# Nanobody mutants against a DUF1820 family protein

Target, a DUF1820 family protein from Marinicella: MKTKSLYRINYITNADVYELYAQSVSSQDMLGFITLSDLLFEVNTQVVIDPVEERLKTEFEGVKTLHIPLHNVLKIEEVEQKQSCKIKALKAHNNITTLSPQPGTKP

Starting nanobody, numbered sequentially rather than by an antibody scheme: QVQLQESGGGLVQAGGSLRLSCAASGNIFGLNLMGWYRQAPGKEREFVAAILWNGRTFYADSVKGRFTISRDNAKNTVYLQMNSLKPEDTAVYYCASIVDDYWGQGTQVTVSS

Predicted structure:
Amino acid sequence: MKTKSLYRINYITNADVYELYAQSVSSQDMLGFITLSDLLFEVNTQVVIDPVEERLKTEFEGVKTLHIPLHNVLKIEEVEQKQSCKIKALKAHNNITTLSPQPGTKP
Amino acid sequence: QVQLQESGGGLVQAGGSLRLSCAASGNIFGLNLMGWYRQAPGKEREFVAAILWNGRTFYADSVKGRFTISRDNAKNTVYLQMNSLKPEDTAVYYCASIVDDYWGQGTQVTVSS
Repeated sequence: MKTKSLYRINYITNADVYELYAQSVSSQDMLGFITLSDLLFEVNTQVVIDPVEERLKTEFEGVKTLHIPLHNVLKIEEVEQKQSCKIKALKAHNNITTLSPQPGTKP
Repeated sequence: QVQLQESGGGLVQAGGSLRLSCAASGNIFGLNLMGWYRQAPGKEREFVAAILWNGRTFYADSVKGRFTISRDNAKNTVYLQMNSLKPEDTAVYYCASIVDDYWGQGTQVTVSS
């Protein structure tokens, strides 16, 4: 029995690194872009609210497909499980856009 | 997981230059966006520079024109060339794999007047 693919995409825009999840990724829809479809945000709204996930859910409300210029793409991974979406500002003093545990130290 | 090791720090007089290196080993798939951050005593850690896999760079305004970030993908190493150093550049400099949130242990740079 096939399960639908799940992708984790990291890309940069305006010195912010976005980490999103989508069920479809294609490079054949628009020259020089990747296309994300079926974006996934927060799977359980009755748990502790993640402000970044809520911001991203609002930002992408109504987006059917997202086209990202290839030169802004950092990483595309096929993964087994969705985790929280993230935003990381390069110029922030602290990692203010995520609460996830991390190996090592943050700036 | 990636391991990041900084080197090249030291004591230098104002107006001088240093070149920092950051050698990456282990899981190198997170090297797509590498950066340098710094932390002076009593201050928060701040962004210095970043470089993408395709060579595109980002700089803090305070270092633009004086610092140059570069990378050697064959050696999995990122460099920070620091010219025209000022006492306010004194800090511990940290290398980071920004996408995966891995950090080195830091190298001390001290710029004397």

All structures and effects on binding described here are computed, and none has been measured.

## Histidine in place of Tyr59

This mutation in the binder's CDR2 is predicted to be tolerated, with no real change in rank. Tyr59 only grazes the target's Lys91 and histidine makes no lasting contact, so there is probably little to lose. The starting design remains the template, the design on which each mutant is built.

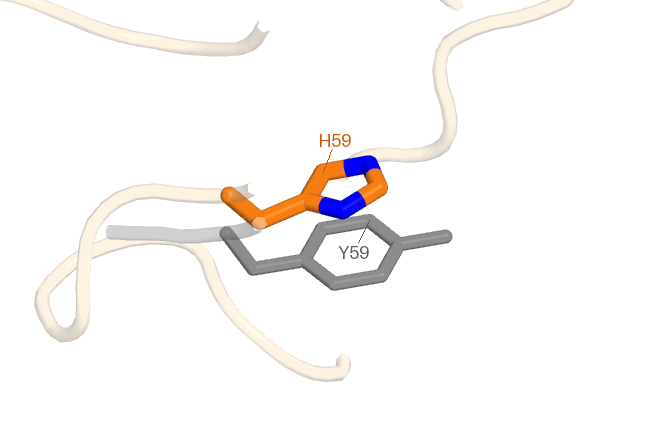
Histidine in place of Tyr59, with the old side chain gray, the new one orange and no target residue (blue in these close-ups) near enough to draw. These views use one predicted model apiece and draw its polar contacts as dashes; the discussion ignores those that don't recur across predictions.

## Aspartate in place of Asn32, serine in place of Phe58

The pair is predicted to be severely damaging. In the template, CDR1's Asn32 lies against the target's Leu74 and hydrogen-bonds to its backbone, while CDR2's Phe58 covers the target's Ile12, Ala15 and Leu90. The mutant cannot be placed reliably. Aspartate lacks the amide's donor group and serine is too small to cover that hydrophobic patch, so either could be responsible.

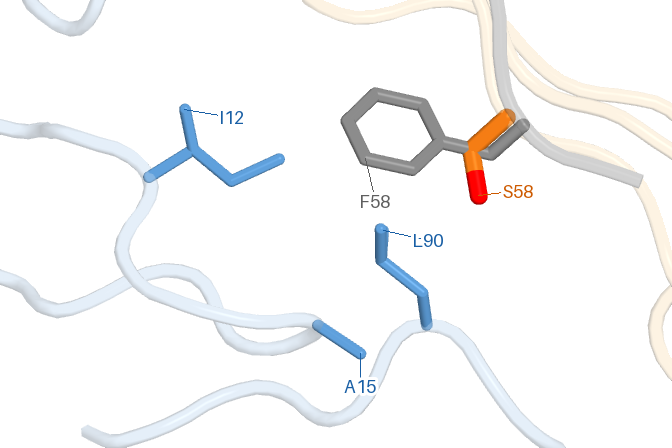
Serine in place of Phe58, with target Ile12, Ala15 and Leu90.

## Tyrosine in place of Asn32, serine in place of Asp101

This mutant ranks worse, and its binding mode is uncertain. Asp101, in CDR3, only brushes the target's Lys88 and Gln102. A bulky ring may disrupt Asn32's fit against the target's Leu74, though the lost charge could also matter.

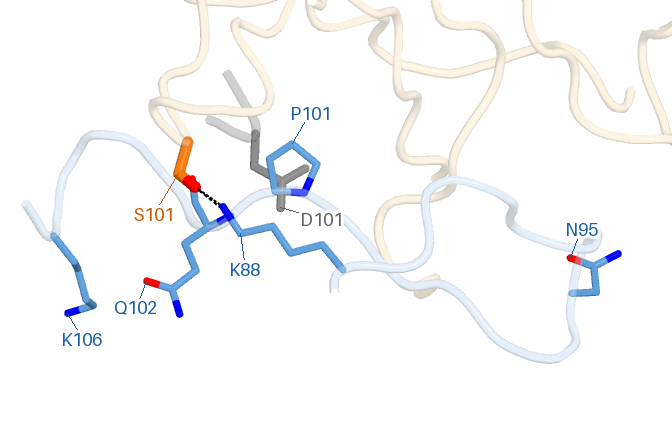
Serine in place of Asp101, with target Lys88, Asn95, Pro101, Gln102 and Lys106.

## Leucine in place of Phe29, arginine in place of Asp101

The predicted effect is negative, again without a dependable model of the complex. Both binder positions are peripheral, with CDR1's Phe29 scarcely reaching the target's Lys75. Arginine might be repelled by the target's Lys88, but the contacts do not settle the cause.

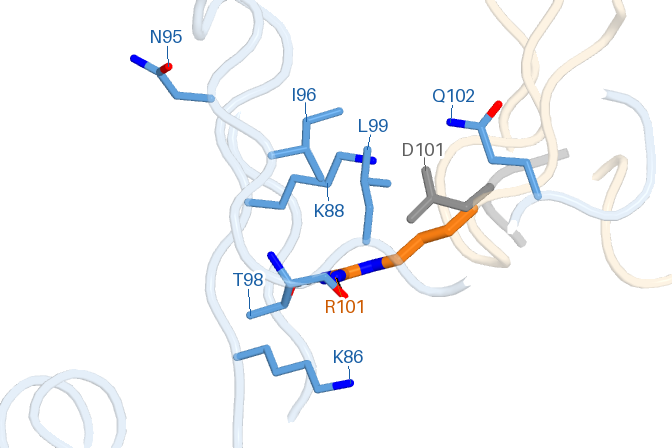
Arginine in place of Asp101, with target Lys86, Lys88, Asn95, Ile96, Thr98, Leu99 and Gln102.

## Alanine in place of Gly30, leucine in place of Tyr59

These mutations are predicted to be harmless but bring no gain, so the template stays. CDR1 position 30 has no stable contact either way. The binder shifts and Leu59 forms a backbone hydrogen bond with the target's Lys91, which evidently adds little overall.

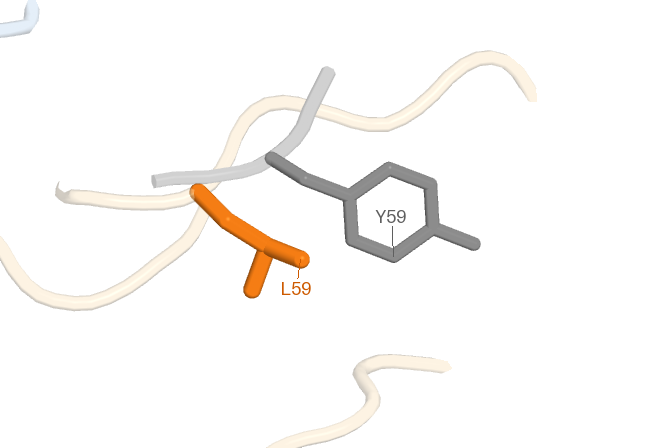
Leucine in place of Tyr59, with no target residue close enough to draw.

## Isoleucine in place of Asn32

On its own, this mutation is predicted to be harmful. Isoleucine rests against the target's Leu74 and Lys75, but its side chain cannot hydrogen-bond to the Leu74 backbone. Other contacts go too: binder Leu33 leaves target Leu74, binder Leu52 leaves target Ile12, and binder Trp53 loses its bond to the target's Val73 backbone. The amide seems to hold the neighboring loops in position.

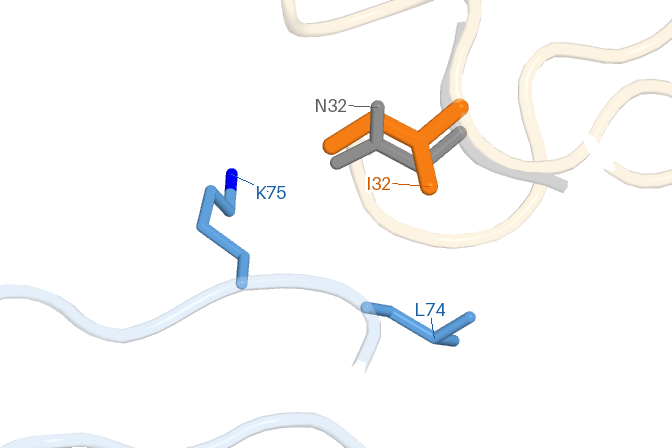
Isoleucine in place of Asn32, with target Leu74 and Lys75.

## Valine in place of Ala50, histidine in place of Asp101

The mutant ranks far worse and has no trustworthy placement. CDR2's Ala50 sits at the fringe of the target's Leu90, where a branched side chain might crowd the interface, and histidine removes the negative charge near the target's Lys88. Such light contacts do not explain so large a drop.

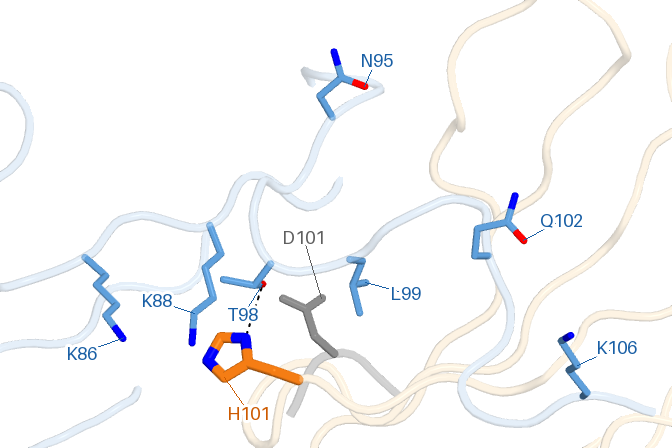
Histidine in place of Asp101, with target Lys86, Lys88, Asn95, Thr98, Leu99, Gln102 and Lys106.

## Methionine in place of Trp53, tyrosine in place of Phe58

Together these CDR2 mutations are predicted to be advantageous, and the mutant becomes the template. Met53 gives up tryptophan's hydrogen bond to the target's Val73 backbone, while Tyr58 keeps a ring over the target's Ile12, Ala15 and Leu90. As the binder resettles, its Arg56 takes over from Asn54 in bonding to the target's His71 backbone, and its Leu52 leaves target Ile12. The new seating may be the benefit, but neither mutation can be credited alone.

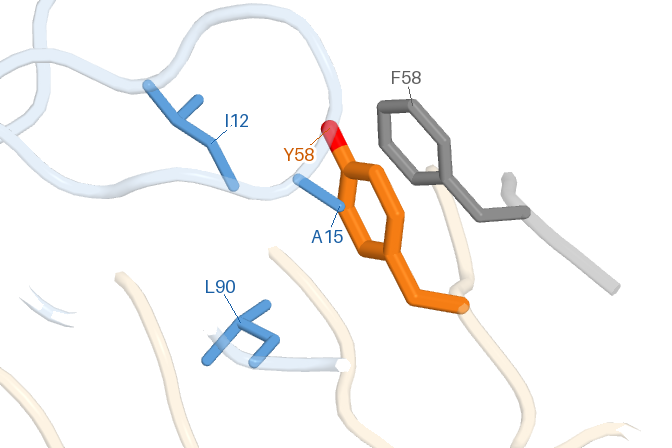
Tyrosine in place of Phe58, with target Ile12, Ala15 and Leu90.

## Threonine in place of Ile98

This CDR3 mutation is predicted to be damaging. The backbone hydrogen bond to the target's Lys88 survives, but the smaller, more polar threonine no longer packs against the target's Leu90. The binder also moves, breaking Arg56's bond to target His71. The position appears to need hydrophobic bulk.

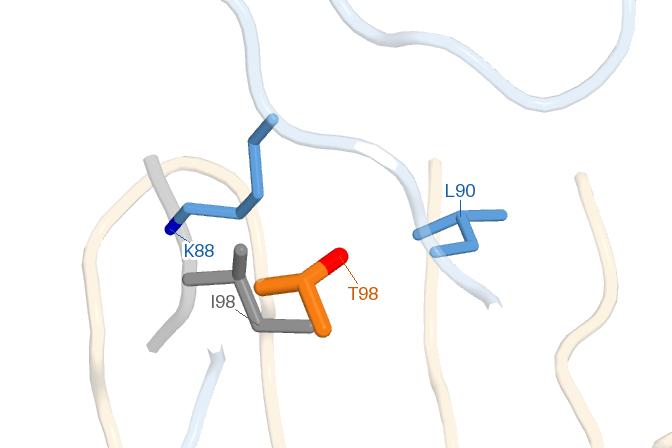
Threonine in place of Ile98, with target Lys88 and Leu90.

## Alanine in place of Leu33, leucine in place of Asp101

The predicted effect is strongly negative. In CDR1, alanine hardly reaches the target's Leu74, which Leu33 covers. Asp101 forms a salt bridge with the target's Lys88 in this template, and leucine trades that for packing against target Lys86, Lys88 and Leu99. The binder's Arg56 also loses its bond to target His71. New contacts, from binder Ile98 to target Val17 and binder Trp103 to target Ser100, apparently cannot compensate.

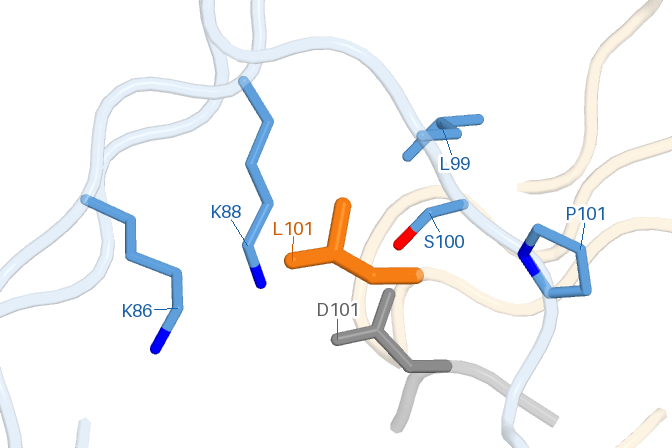
Leucine in place of Asp101, with target Lys86, Lys88, Leu99, Ser100 and Pro101.

## Isoleucine in place of Asn32, leucine in place of Arg56

This mutant ranks worse. The binder shifts, with Ile32 touching the target's Leu74 but not bonding to it, and CDR2's Leu56 lacking arginine's hydrogen bonds to target His71 and Asn72. Isoleucine was already unfavorable alone, so leucine's share is unclear.

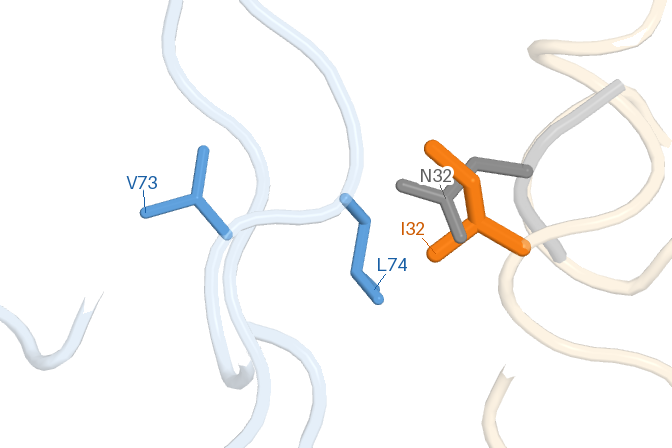
Isoleucine in place of Asn32, with target Val73 and Leu74.

## Isoleucine in place of Leu52

This CDR2 mutation is predicted to be helpful and is carried forward. Leu52 only skims the target's His71 and Leu74, whereas isoleucine packs against Leu74. Branching closer to the backbone probably fits this surface better, enough to outweigh the loss of binder Arg56's bond to the His71 backbone.

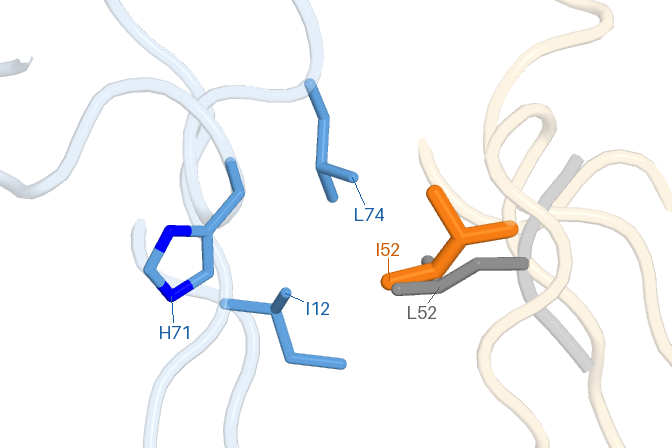
Isoleucine in place of Leu52, with target Ile12, His71 and Leu74.

## Aspartate in place of Asn54, glutamate in place of Asp100

The predicted effect is positive, making this mutant the template. In CDR2, Asp54 drops a marginal contact with the target's His71. In CDR3, the longer Glu100 keeps the salt bridge to the target's Lys75 and now packs against it too. The binder shifts so that its Leu33 reaches target Leu90 and its Arg56 both bonds to and lies against target His71, although its Val99 loses a backbone bond to target Lys88. Glutamate's reach is a plausible cause, but is not tested separately.

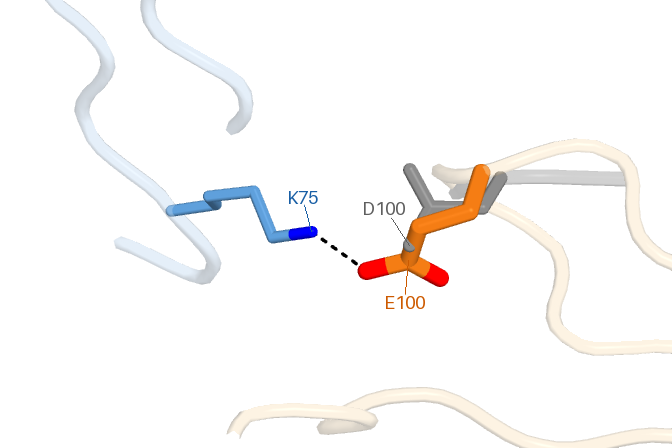
Glutamate in place of Asp100, with target Lys75.

## Lysine in place of Asn32, serine in place of Leu33

These CDR1 mutations are predicted to be very harmful. Lys32 finds no stable partner, and Ser33 barely reaches the target's Leu74 and misses its Leu90. Binder Arg56 also stops packing against target His71. The binder's Ala50 gains target Leu90, and its Val99 gains target Lys75 and Lys88, but these seem poor substitutes for CDR1's hold on Leu74.

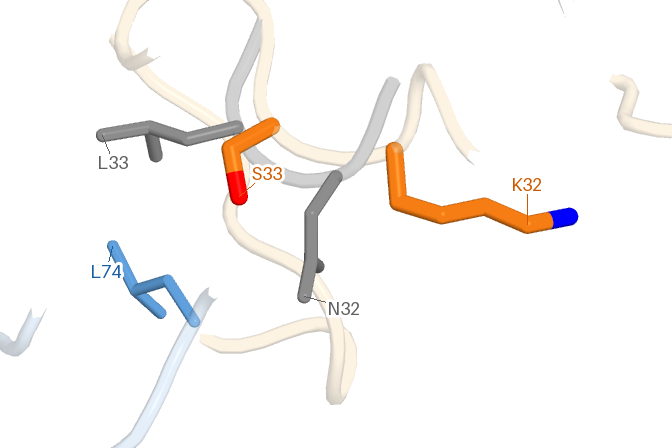
Lysine in place of Asn32 and serine in place of Leu33, with target Leu74 and the old binder overlaid on the new pose.

## Tryptophan in place of Asn32, asparagine in place of Arg56

The mutant ranks much worse. Trp32 touches the target's Leu74 without the backbone bond, and Asn56, presumably too short, loses target His71 and Asn72. The binder moves, its Leu33 leaving target Leu90, while framework Tyr37 and Trp103 pick up target Leu90 and Pro101. The lost hydrogen bonds probably outweigh these additions.

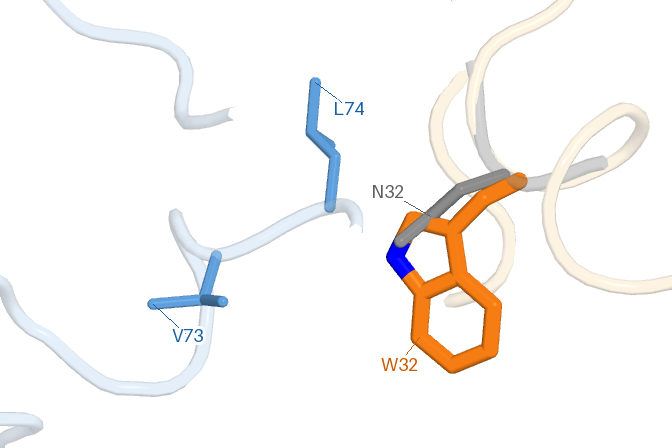
Tryptophan in place of Asn32, with target Val73 and Leu74 and the old binder overlaid on the new pose.

## Histidine in place of Arg56, glutamate in place of Asp101

This combination is predicted to be damaging. Glu101 preserves the salt bridge to the target's Lys88, so suspicion falls on His56, which keeps none of arginine's contacts. In the shifted complex, binder Leu33 swaps target Leu90 for Ile12, and framework Tyr37 and Trp103 meet target Ile96.

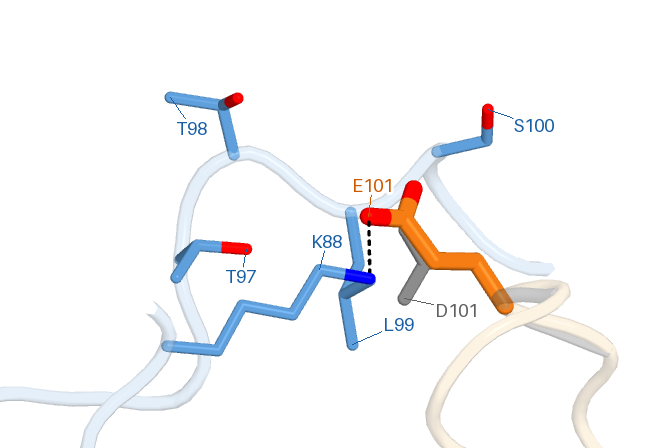
Glutamate in place of Asp101, with target Lys88, Thr97, Thr98, Leu99 and Ser100 and the old binder overlaid on the new pose.

## Glycine in place of Arg56, phenylalanine in place of Tyr58

The predicted effect is negative. Phe58 covers the same target patch as tyrosine, whereas glycine has no side chain to reach target His71 and Asn72, which is the likelier cause. The binder moves, its Leu33 again trading target Leu90 for Ile12, and its Val99 regains the backbone bond to target Lys88.

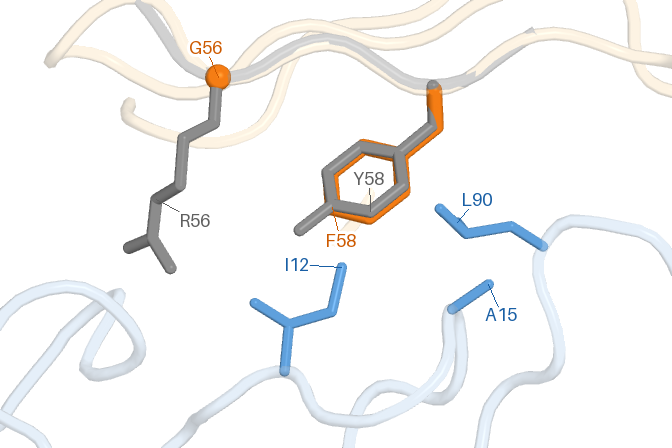
Glycine in place of Arg56 and phenylalanine in place of Tyr58, with target Ile12, Ala15 and Leu90 and the old binder overlaid on the new pose.

## Glycine in place of Arg56, alanine in place of Val99

This mutant ranks far worse. Arginine's contacts vanish, and alanine in CDR3 loses valine's packing against the target's Asn10 and Leu74. The binder shifts, with Leu33 moving from target Leu90 to Ile12, Tyr37 bonding to target Leu90 and Asp54 touching target His71. The drop is larger than in the other Gly56 mutant, suggesting that Val99 matters too.

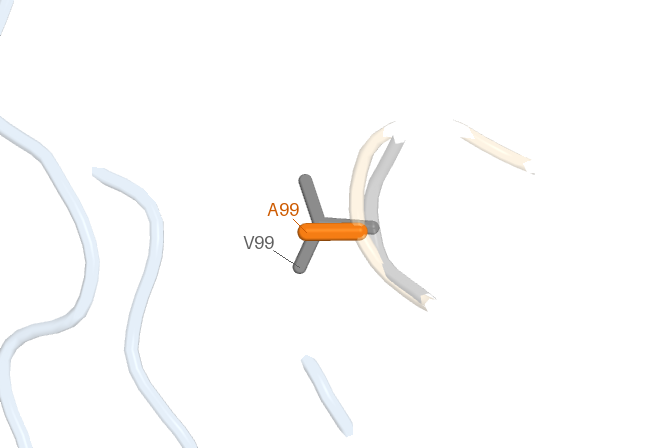
Alanine in place of Val99, with the old binder overlaid on the new pose and no target residue close enough to draw.

## What this target wants from a binder

The best design carries Ile52, Met53, Asp54, Tyr58 and Glu100. It ranks far better than the start, and its predicted interface is confident.

Its sequence: QVQLQESGGGLVQAGGSLRLSCAASGNIFGLNLMGWYRQAPGKEREFVAAIIMDGRTYYADSVKGRFTISRDNAKNTVYLQMNSLKPEDTAVYYCASIVEDYWGQGTQVTVSS

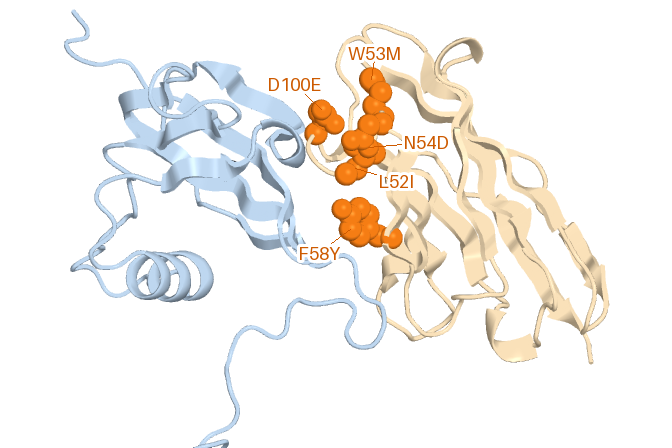
The final complex, with the target pale blue, the binder pale orange and side chains that differ from the start as orange spheres.

The predictions favor hydrophobic cover for the target's Leu74, Ile12 and Leu90. Binder Leu33, Ile52 and Val99 gather around Leu74, while Leu33, Phe47, Ile98 and an aromatic ring at position 58 meet Leu90. That ring and Ile52 also cover Ile12.

Around this core they favor specific polar partners: the small amide of binder Asn32 for the target's Leu74 backbone, the long Arg56 for target His71 and Asn72, and acids at binder positions 100 and 101 for target Lys75 and Lys88. Binder positions 30 and 59 appear permissive.

The changes to avoid, on these predictions, are replacing the binder's Asn32 or Arg56, shrinking its side chains at 33, 58, 98 or 99, and removing the charge at 101. Of these, only positions 32 and 98 are tested by single mutations, so the rest is inferred from pairs.